The target is ApaG from Piscirickettsia.

Target sequence: MNYPEDLEHSIQIEVETHYNEELSIPEENYYIFSYTITIYNNSPVSTRLTHRYWTITDGNGKVETADGAGVVGTQPYIEAGSNYQYSSGAVLETPFGIMQGCYDMVTDQGYPFKAKIQPFTLLQSHLTLH

Starting binder: MDKEIKKIYEAVKNLLKELAKYNSKKEVEREMYKIMKELQKEYDLDFKDFEELHKKLSEVIEEIFKEKGKEKQ

Here is the predicted structure of the unmutated complex.
Amino acid sequence: MNYPEDLEHSIQIEVETHYNEELSIPEENYYIFSYTITIYNNSPVSTRLTHRYWTITDGNGKVETADGAGVVGTQPYIEAGSNYQYSSGAVLETPFGIMQGCYDMVTDQGYPFKAKIQPFTLLQSHLTLH
Amino acid sequence: MDKEIKKIYEAVKNLLKELAKYNSKKEVEREMYKIMKELQKEYDLDFKDFEELHKKLSEVIEEIFKEKGKEKQ
């Protein structure tokens, strides 16, 4: 049974991002973004998200990582056919950047696999042309 | 604000009060921004908690420097 490849393709990840204008201070090169992630478990097995691994690349090409246990203070259990949604934030020194990474997942039977997160853009809200 | 986030708030608040003894308001604000970035990388706060913590720490800085202005009068 080829669990890693089948399970990875059965986890669908959607991302929405927002620039937080209220807290951001562009004149200090301080840009705050929120991102909302929805993880769909389209597999026949329930799984737990145990770790996150992020690579964040800003507009100056600076690369940083953010790794740790779980997400937003929890290791969510995602039943077969269900989903989990959470919102977190990122602070950049530039008005745009790219995030990518993966989650460590463990099935009910203890089978580990990774769910890959496709690169997505953090972007300061649209410019108004004058 | 949950119990763990409150511990973070109190620790950073105390740090900002110490920094304010020897630094300008803008310098203290810049240090708070650096702290918030590193905290978010380390703790991955839910965005609502991150936003609340950021706002409350900004208020602490405002209060510290408002009181320093009163004491000089």

The structures here come from a prediction model, and every effect on binding is a computed judgement of the modelled interface, not a measurement.

## Step 1: Asp44Glu

The binder's loop residue Asp44 forms a salt bridge with target Arg52 and hydrogen bonds with Val72 and Ser88. What does one more methylene do?

Result: The design ranks about level, so the starting binder remains the incumbent, the best so far. Glu44 keeps the salt bridge and reaches target Tyr35, Trp54 and Tyr86 with hydrogen bonds, but gives up those Asp44's side chain made to Val72 and Ser88. The exchange may simply balance out.

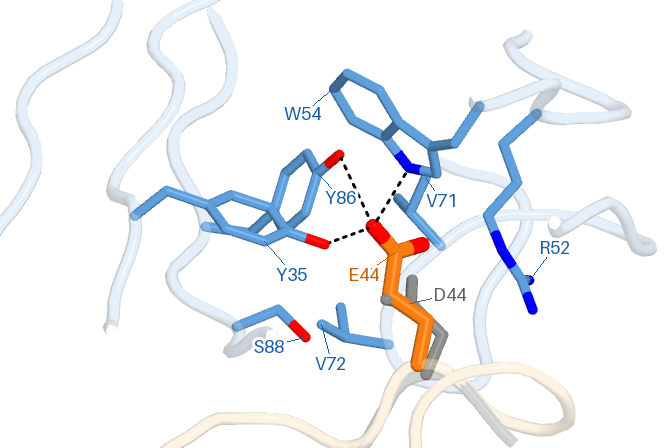
Asp44Glu near target Tyr35, Arg52, Trp54 and Tyr86, with the old side chain gray, the new one orange and target residues blue. Throughout, dashed lines are the polar contacts of just the one model drawn; the description keeps to bonds found in a majority of the models.

## Step 2: Arg30Lys/Leu45Gln

Binder Arg30, in helix 2, pairs with target Glu28, while the backbone of loop residue Leu45 hydrogen-bonds to target Ser88. How do a different cation and a polar loop side chain fare together?

Result: A large predicted loss, and both edits are dropped. The model cannot place this binder reliably, so there are no new contacts to read, and neither edit can be singled out.

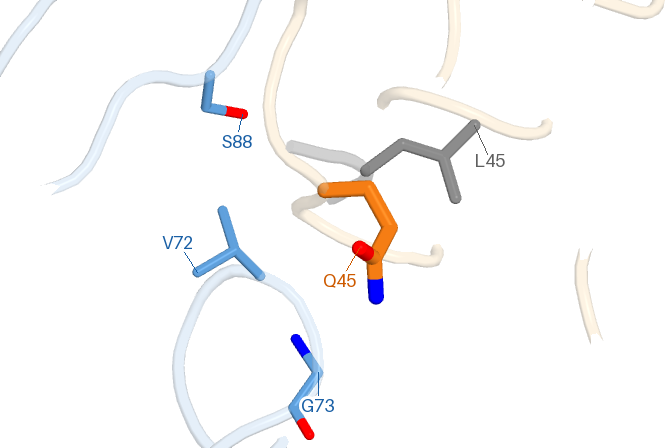
Leu45Gln near target Val72 and Ser88, with the variant overlaid on the earlier pose.

## Step 3: Gln40Leu

Gln40, in the binder's helix 2, lies against target Gly89 and hydrogen-bonds to its backbone and to Ser88. What happens when a hydrocarbon replaces the amide?

Result: The design ranks better and becomes the incumbent. Leu40 rests on target Gly89 and Ala90. Those hydrogen bonds go, as do binder Lys37's salt bridge to Glu93 and Phe50's contact with Val91. Such small target residues leave a flat patch of strand, which a nonpolar side chain probably covers at less cost in shed water.

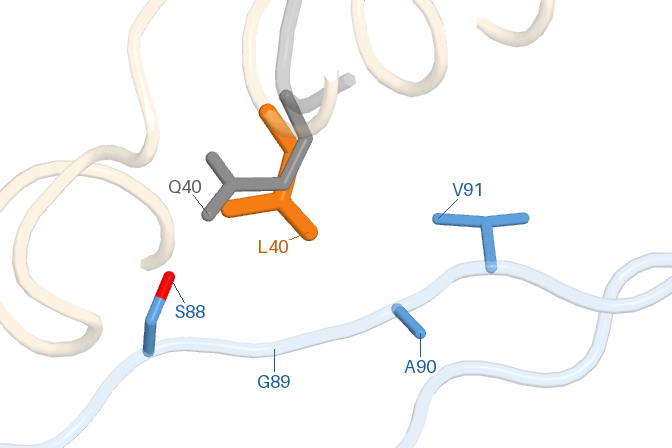
Gln40Leu beside target Ser88, Gly89 and Ala90.

## Step 4: Phe47Tyr

Binder Phe47, in helix 3, sits among target Asn20, Ile32, Ser34, Ser87, Ser88 and Gly89, and bonds backbone to backbone with Ser87. How does a hydroxyl on the ring sit there?

Result: There is no clear predicted change, and Phe47 stays. Tyr47 occupies the same site and hydrogen-bonds to target Asn20, which may just repay the cost of taking the hydroxyl out of water.

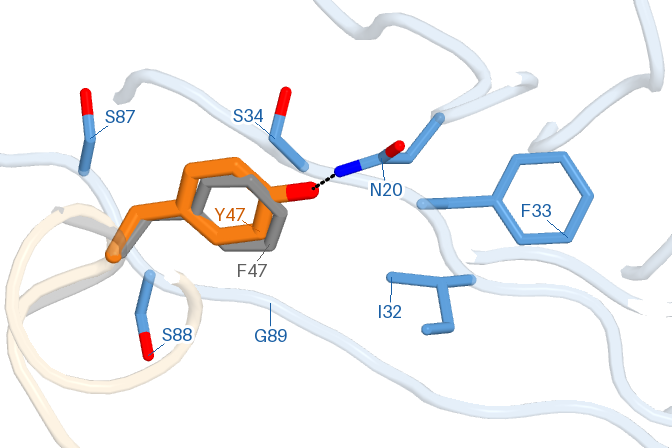
Phe47Tyr among target Asn20, Ile32, Ser34 and Ser87.

## Step 5: Lys26Arg

Lys26, in the binder's helix 2, makes a salt bridge with target Glu28. Does it matter which side chain supplies the charge?

Result: Arginine scores above lysine and is carried forward. The bridge persists, and elsewhere binder Lys41 picks up one with target Glu64. Arginine's broad guanidinium group may engage the carboxylate more steadily, though the contacts do not establish this.

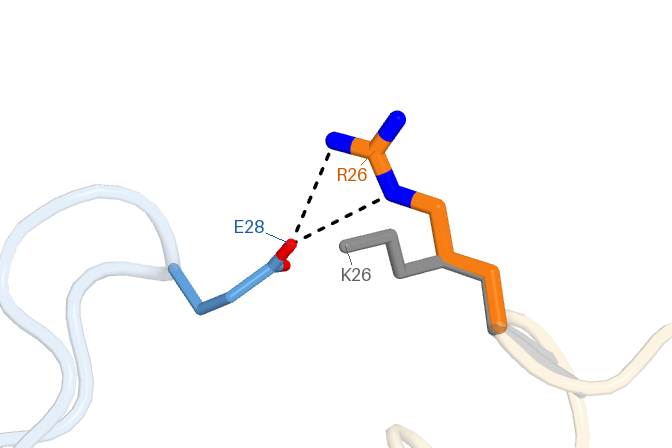
Lys26Arg opposite target Glu28.

## Step 6: Phe47Trp

Binder Phe47 still lies against target Ile32, Ser34 and the strand from Ser87 to Gly89. What does a larger ring system bring?

Result: The variant ranks far worse and is set aside. Trp47 touches the same target residues, but binder Glu51 loses its contacts with Asn20 and Leu23, and Lys41 its bridge to Glu64. The bulky indole probably fits only by disturbing the rest of the interface.

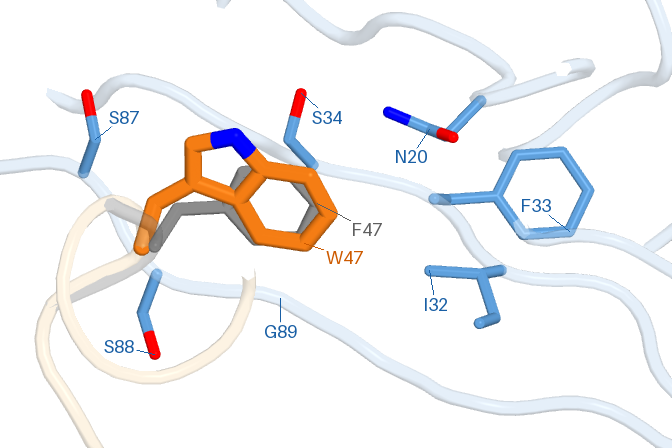
Phe47Trp among target Ile32, Ser34, Ser87 and Gly89.

## Step 7: Phe47Gln

Several target neighbours of binder Phe47 are polar, including Asn20, Ser34 and Ser87. How does an amide compare with the ring?

Result: It scores far below the incumbent, with no trustworthy placement of the binder, so Phe47 is retained. With tyrosine tolerated and tryptophan not, the likely requirement is a flat, six-membered aromatic ring.

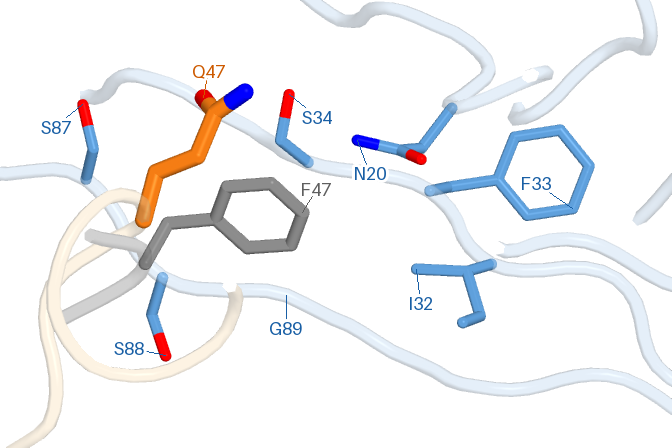
Phe47Gln near target Asn20, Ile32 and Ser34, with the variant overlaid on the earlier pose.

## Step 8: Glu51Asn

Binder Glu51, in helix 3, hydrogen-bonds to target Asn20 and leans on Leu23, but lies near the like charge of Glu22. What comes of a shorter, neutral residue?

Result: A predicted loss, so Glu51 remains. Asn51 only grazes target Asn20 and Leu23. Glutamate's reach seems worth more than relief from repulsion, and asparagine is also a poorer helix former.

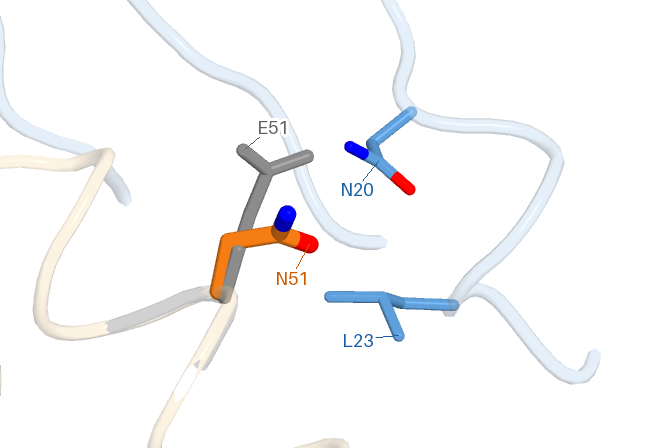
Glu51Asn beside target Asn20 and Leu23.

## Step 9: Leu40Trp

Binder Leu40 covers target Gly89 and Ala90. How does this patch respond to the largest side chain?

Result: The design ranks far worse, and leucine stays. Trp40 adds contacts with target Ile56, Val91 and Met99 and hydrogen bonds to Tyr35 and the Gly89 backbone. That richer network does not explain the loss; perhaps the indole is accommodated only under strain.

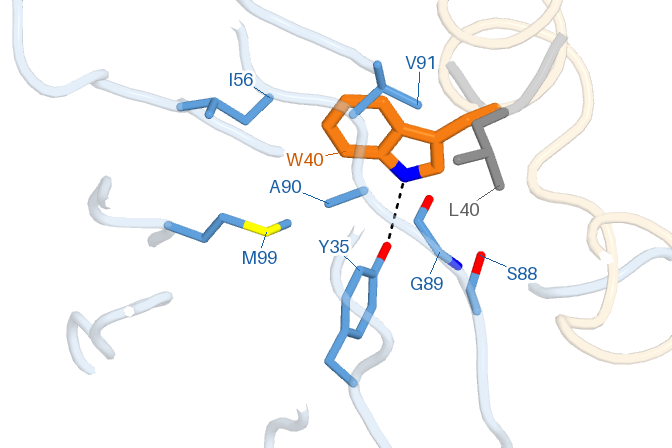
Leu40Trp among target Tyr35, Ile56, Gly89, Val91 and Met99.

## Step 10: Met36Val

Met36, in the binder's helix 2, only brushes target Tyr30. What follows from making it short and branched?

Result: The predicted loss is large, and the edit is discarded. Val36 is equally marginal at Tyr30, but binder Lys41 trades its bridge with target Glu64 for a hydrogen bond to the Thr65 backbone, and Glu51 slips off Leu23. Methionine may support the binder's own helical packing, for which beta-branched valine is less suited.

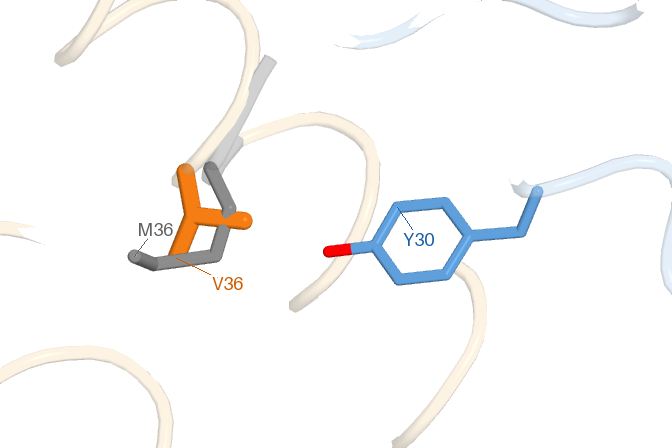
Met36Val near target Tyr30.

## Step 11: Leu40Phe

Binder Leu40 remains over target Gly89 and Ala90. Where does a ring smaller than tryptophan's rank?

Result: Below the incumbent, though by less than tryptophan, so Leu40 holds. Phe40 extends to target Val91, while binder Lys41 loses its bridge to Glu64. The order of leucine, phenylalanine and tryptophan suggests a nonpolar site with limited room.

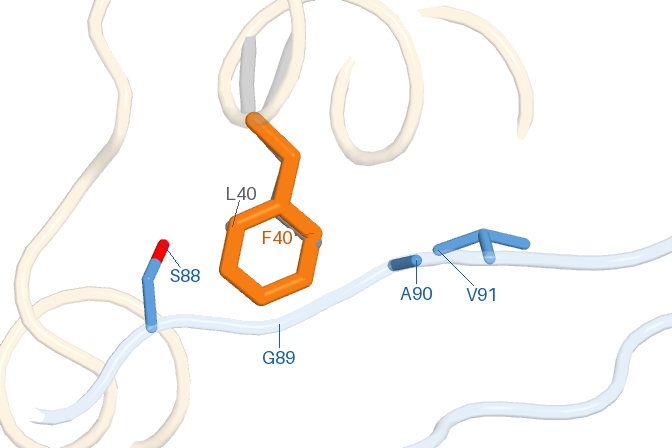
Leu40Phe over target Gly89, Ala90 and Val91.

## Step 12: Asp44Thr

Binder Asp44 pairs with target Arg52 and hydrogen-bonds to Ser88 and Val72. What changes with a neutral hydroxyl in place of the acid?

Result: Threonine ranks worse and is not kept. Thr44 hydrogen-bonds to target Arg52 and touches Val71, but the salt bridge and the Ser88 bond are gone. Since glutamate matched aspartate earlier, the negative charge is probably what counts.

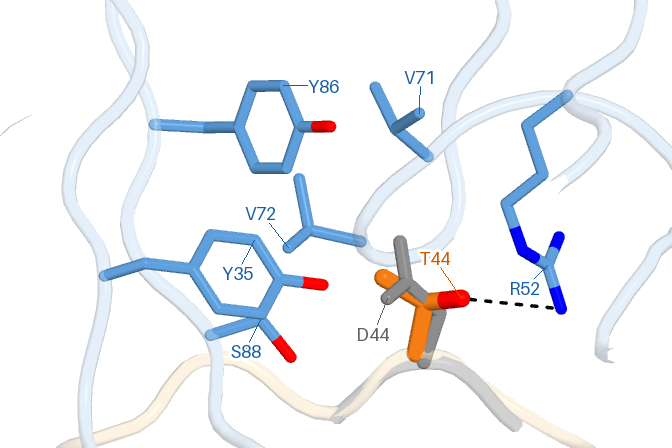
Asp44Thr near target Arg52, Val71 and Val72.

## Step 13: Lys37Val

Binder Lys37, in helix 2, bridges to target Glu64 and rests on Val91, with the like-charged Lys62 nearby. How does a small hydrophobic residue do here?

Result: The edit brings a predicted loss, leaving Lys37 in place. Val37 keeps only the Val91 contact. Lysine likely serves twice, its carbon chain meeting Val91 and its tip Glu64, enough to outweigh the nearby positive charge.

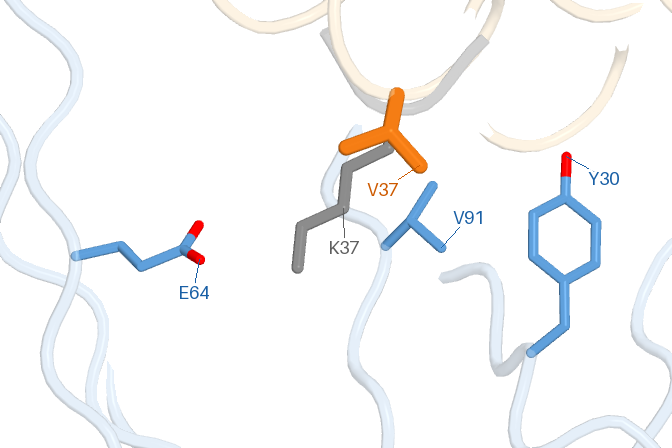
Lys37Val near target Glu64 and Val91.

## Step 14: Leu45Glu

Binder Leu45 meets the target through a backbone hydrogen bond to Ser88. Does the identity of its side chain matter?

Result: Glutamate scores far below leucine and is rejected. The backbone bond survives, so the contacts offer no explanation. A polar side chain may unsettle the binder's loop, which would also fit step 2, although Leu45Gln was not tested alone.

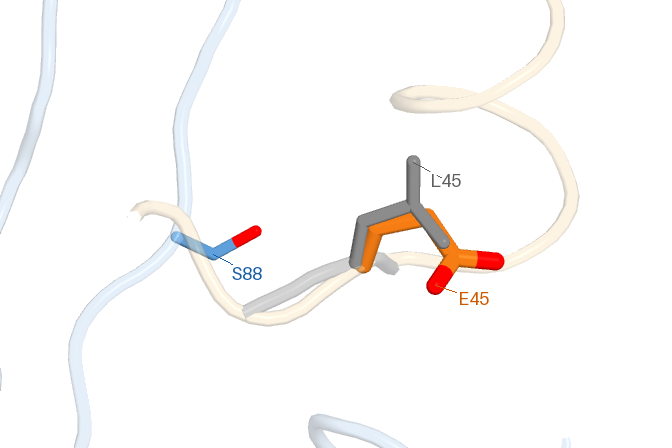
Leu45Glu beside target Ser88.

## Step 15: Lys41Leu

Binder Lys41, in helix 2, bridges to target Glu64, touches Ala66 and makes a backbone hydrogen bond to Arg52. What is the effect of removing its charge?

Result: A predicted gain, and Leu41 joins the incumbent. It keeps the Ala66 contact without the salt bridge or the backbone bond. Leucine probably suits the small nonpolar Ala66, and with binder Lys37 already serving target Glu64, a second lysine may have added little.

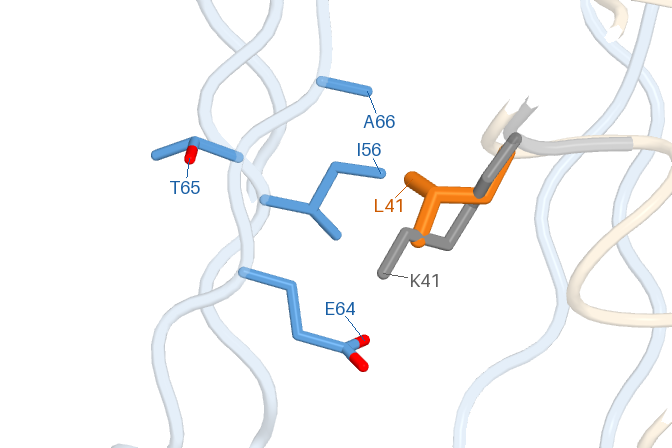
Lys41Leu near target Glu64 and Ala66.

## Step 16: His54Phe

Binder His54, in helix 3, lies against target Leu23 and Tyr30 and hydrogen-bonds to the latter. How does a purely nonpolar ring compare?

Result: The variant ranks worse, so His54 stays. Phe54 touches target Leu23 and Ile32 but leaves Tyr30. Binder Tyr33 and Leu41 gain hydrogen bonds, while Arg30 loses its bridge to Glu28 and Glu51 its bond to Asn20. Histidine's link to Tyr30 may hold this edge of the interface in register.

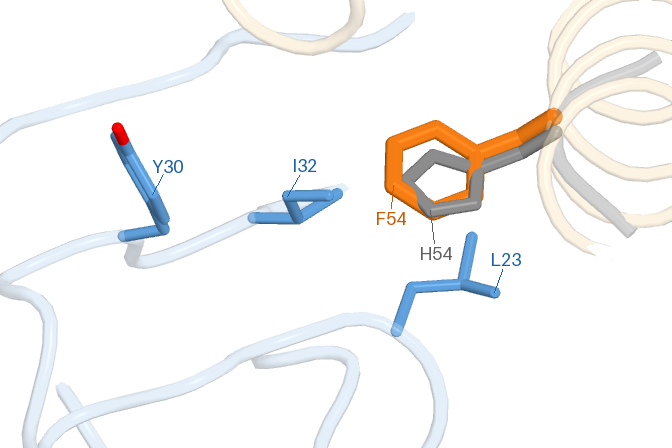
His54Phe among target Leu23, Tyr30 and Ile32.

## Step 17: Ala20Ser/Asp44Glu

Ala20, in the binder's helix 1, has no lasting target contact, while Asp44 engages target Arg52, Val72 and Ser88. What do these two edits do together in the current design?

Result: The pair scores above the incumbent, and both are carried forward. Ser20 stays clear of the target. Glu44 keeps the Arg52 bridge, hydrogen-bonds to Tyr35, Trp54 and Tyr86, and touches Val71. That network could help, but Asp44Glu alone was neutral in the starting binder and Ala20Ser was never isolated, so the credit cannot be assigned.

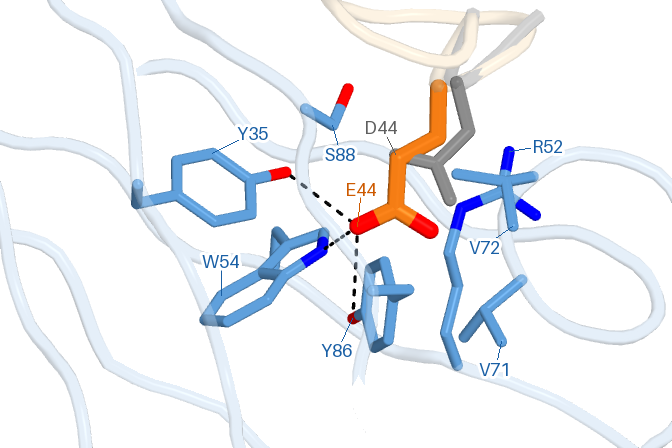
Asp44Glu among target Tyr35, Arg52, Trp54 and Tyr86.

## Step 18: Glu71Asp

Glu71, near the end of the binder's helix 3, makes no persistent contact with the target. What does shortening it do?

Result: The ranking is essentially unchanged, and Glu71 is retained. Asp71 is also away from the interface and carries the same charge, which probably leaves the target little to sense.

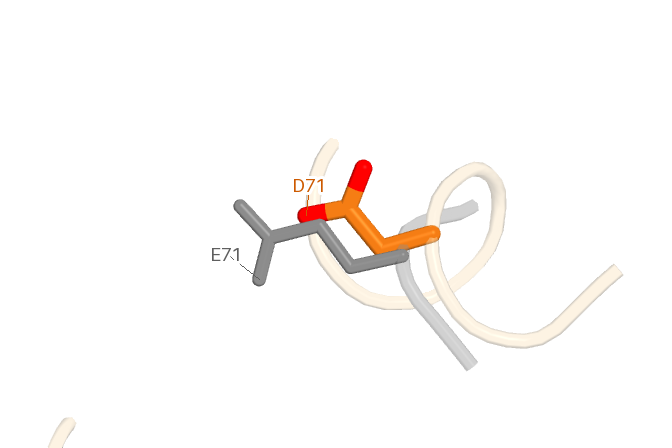
Glu71Asp, with no target residue close enough to be drawn.

## Step 19: Asp2Ser/Leu45Pro

Binder Asp2 has no regular target contact, and Leu45 offers its backbone to target Ser88. How do a neutral residue near the terminus and a proline in the loop fare?

Result: The design ranks about even with the incumbent, so neither edit is adopted. Ser2 stays off the target, and Pro45 preserves the Ser88 bond, presumably through its carbonyl. Unlike glutamine and glutamate, proline is nonpolar, which may be why the loop accepts it.

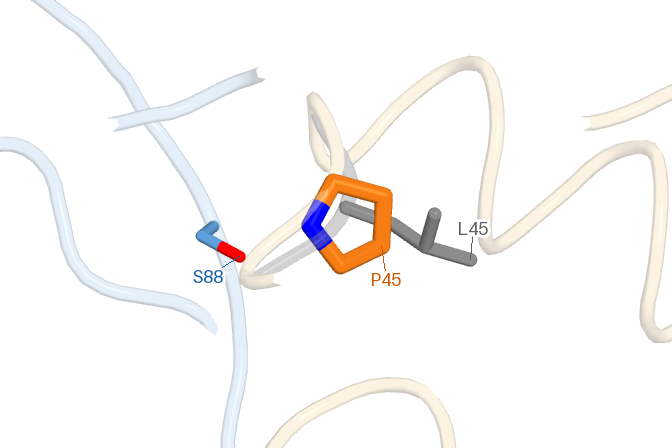
Leu45Pro beside target Ser88.

## What ApaG wants from a binder

The best design carries Ala20Ser/Lys26Arg/Gln40Leu/Lys41Leu/Asp44Glu. It ranks far better than the start, and its interface is predicted with confidence.

Final binder: MDKEIKKIYEAVKNLLKELSKYNSKREVEREMYKIMKELLLEYELDFKDFEELHKKLSEVIEEIFKEKGKEKQ

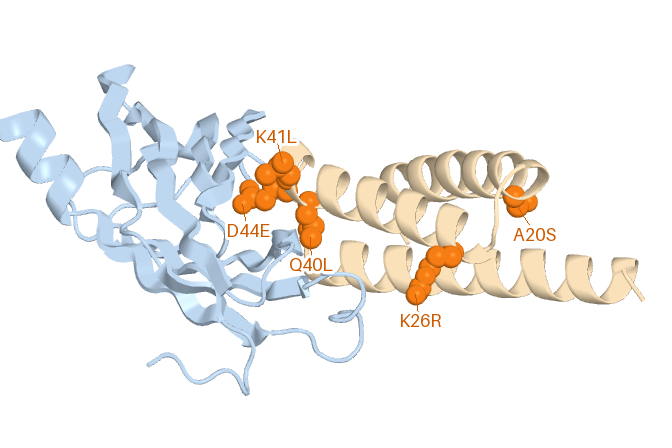
The final complex, with the target pale blue, the binder pale orange and side chains that differ from the start as orange spheres.

At the centre of the interface, the predictions favor phenylalanine or tyrosine at binder position 47, against target Ile32 and the Ser87 to Gly89 strand. They favor leucine at 40, over Gly89 and Ala90, and at 41, by Ala66. Position 44 should be an acid facing target Arg52, and 45 appears to prefer a nonpolar residue.

Around this centre, they favor binder Arg26 opposite target Glu28, Lys37 spanning Val91 and Glu64, Glu51 reaching Asn20 and Leu23, and His54 bonding to Tyr30. Binder Arg30 and Tyr33 also meet the target loop around Glu28, though neither was varied alone.

The predictions argue against aromatic bulk at binder position 40, tryptophan or glutamine at 47, threonine at 44 and glutamate at 45. They also disfavor valine at 36 or 37, asparagine at 51 and phenylalanine at 54. On this surface, a side chain's fit appears to matter more than how many residues it touches.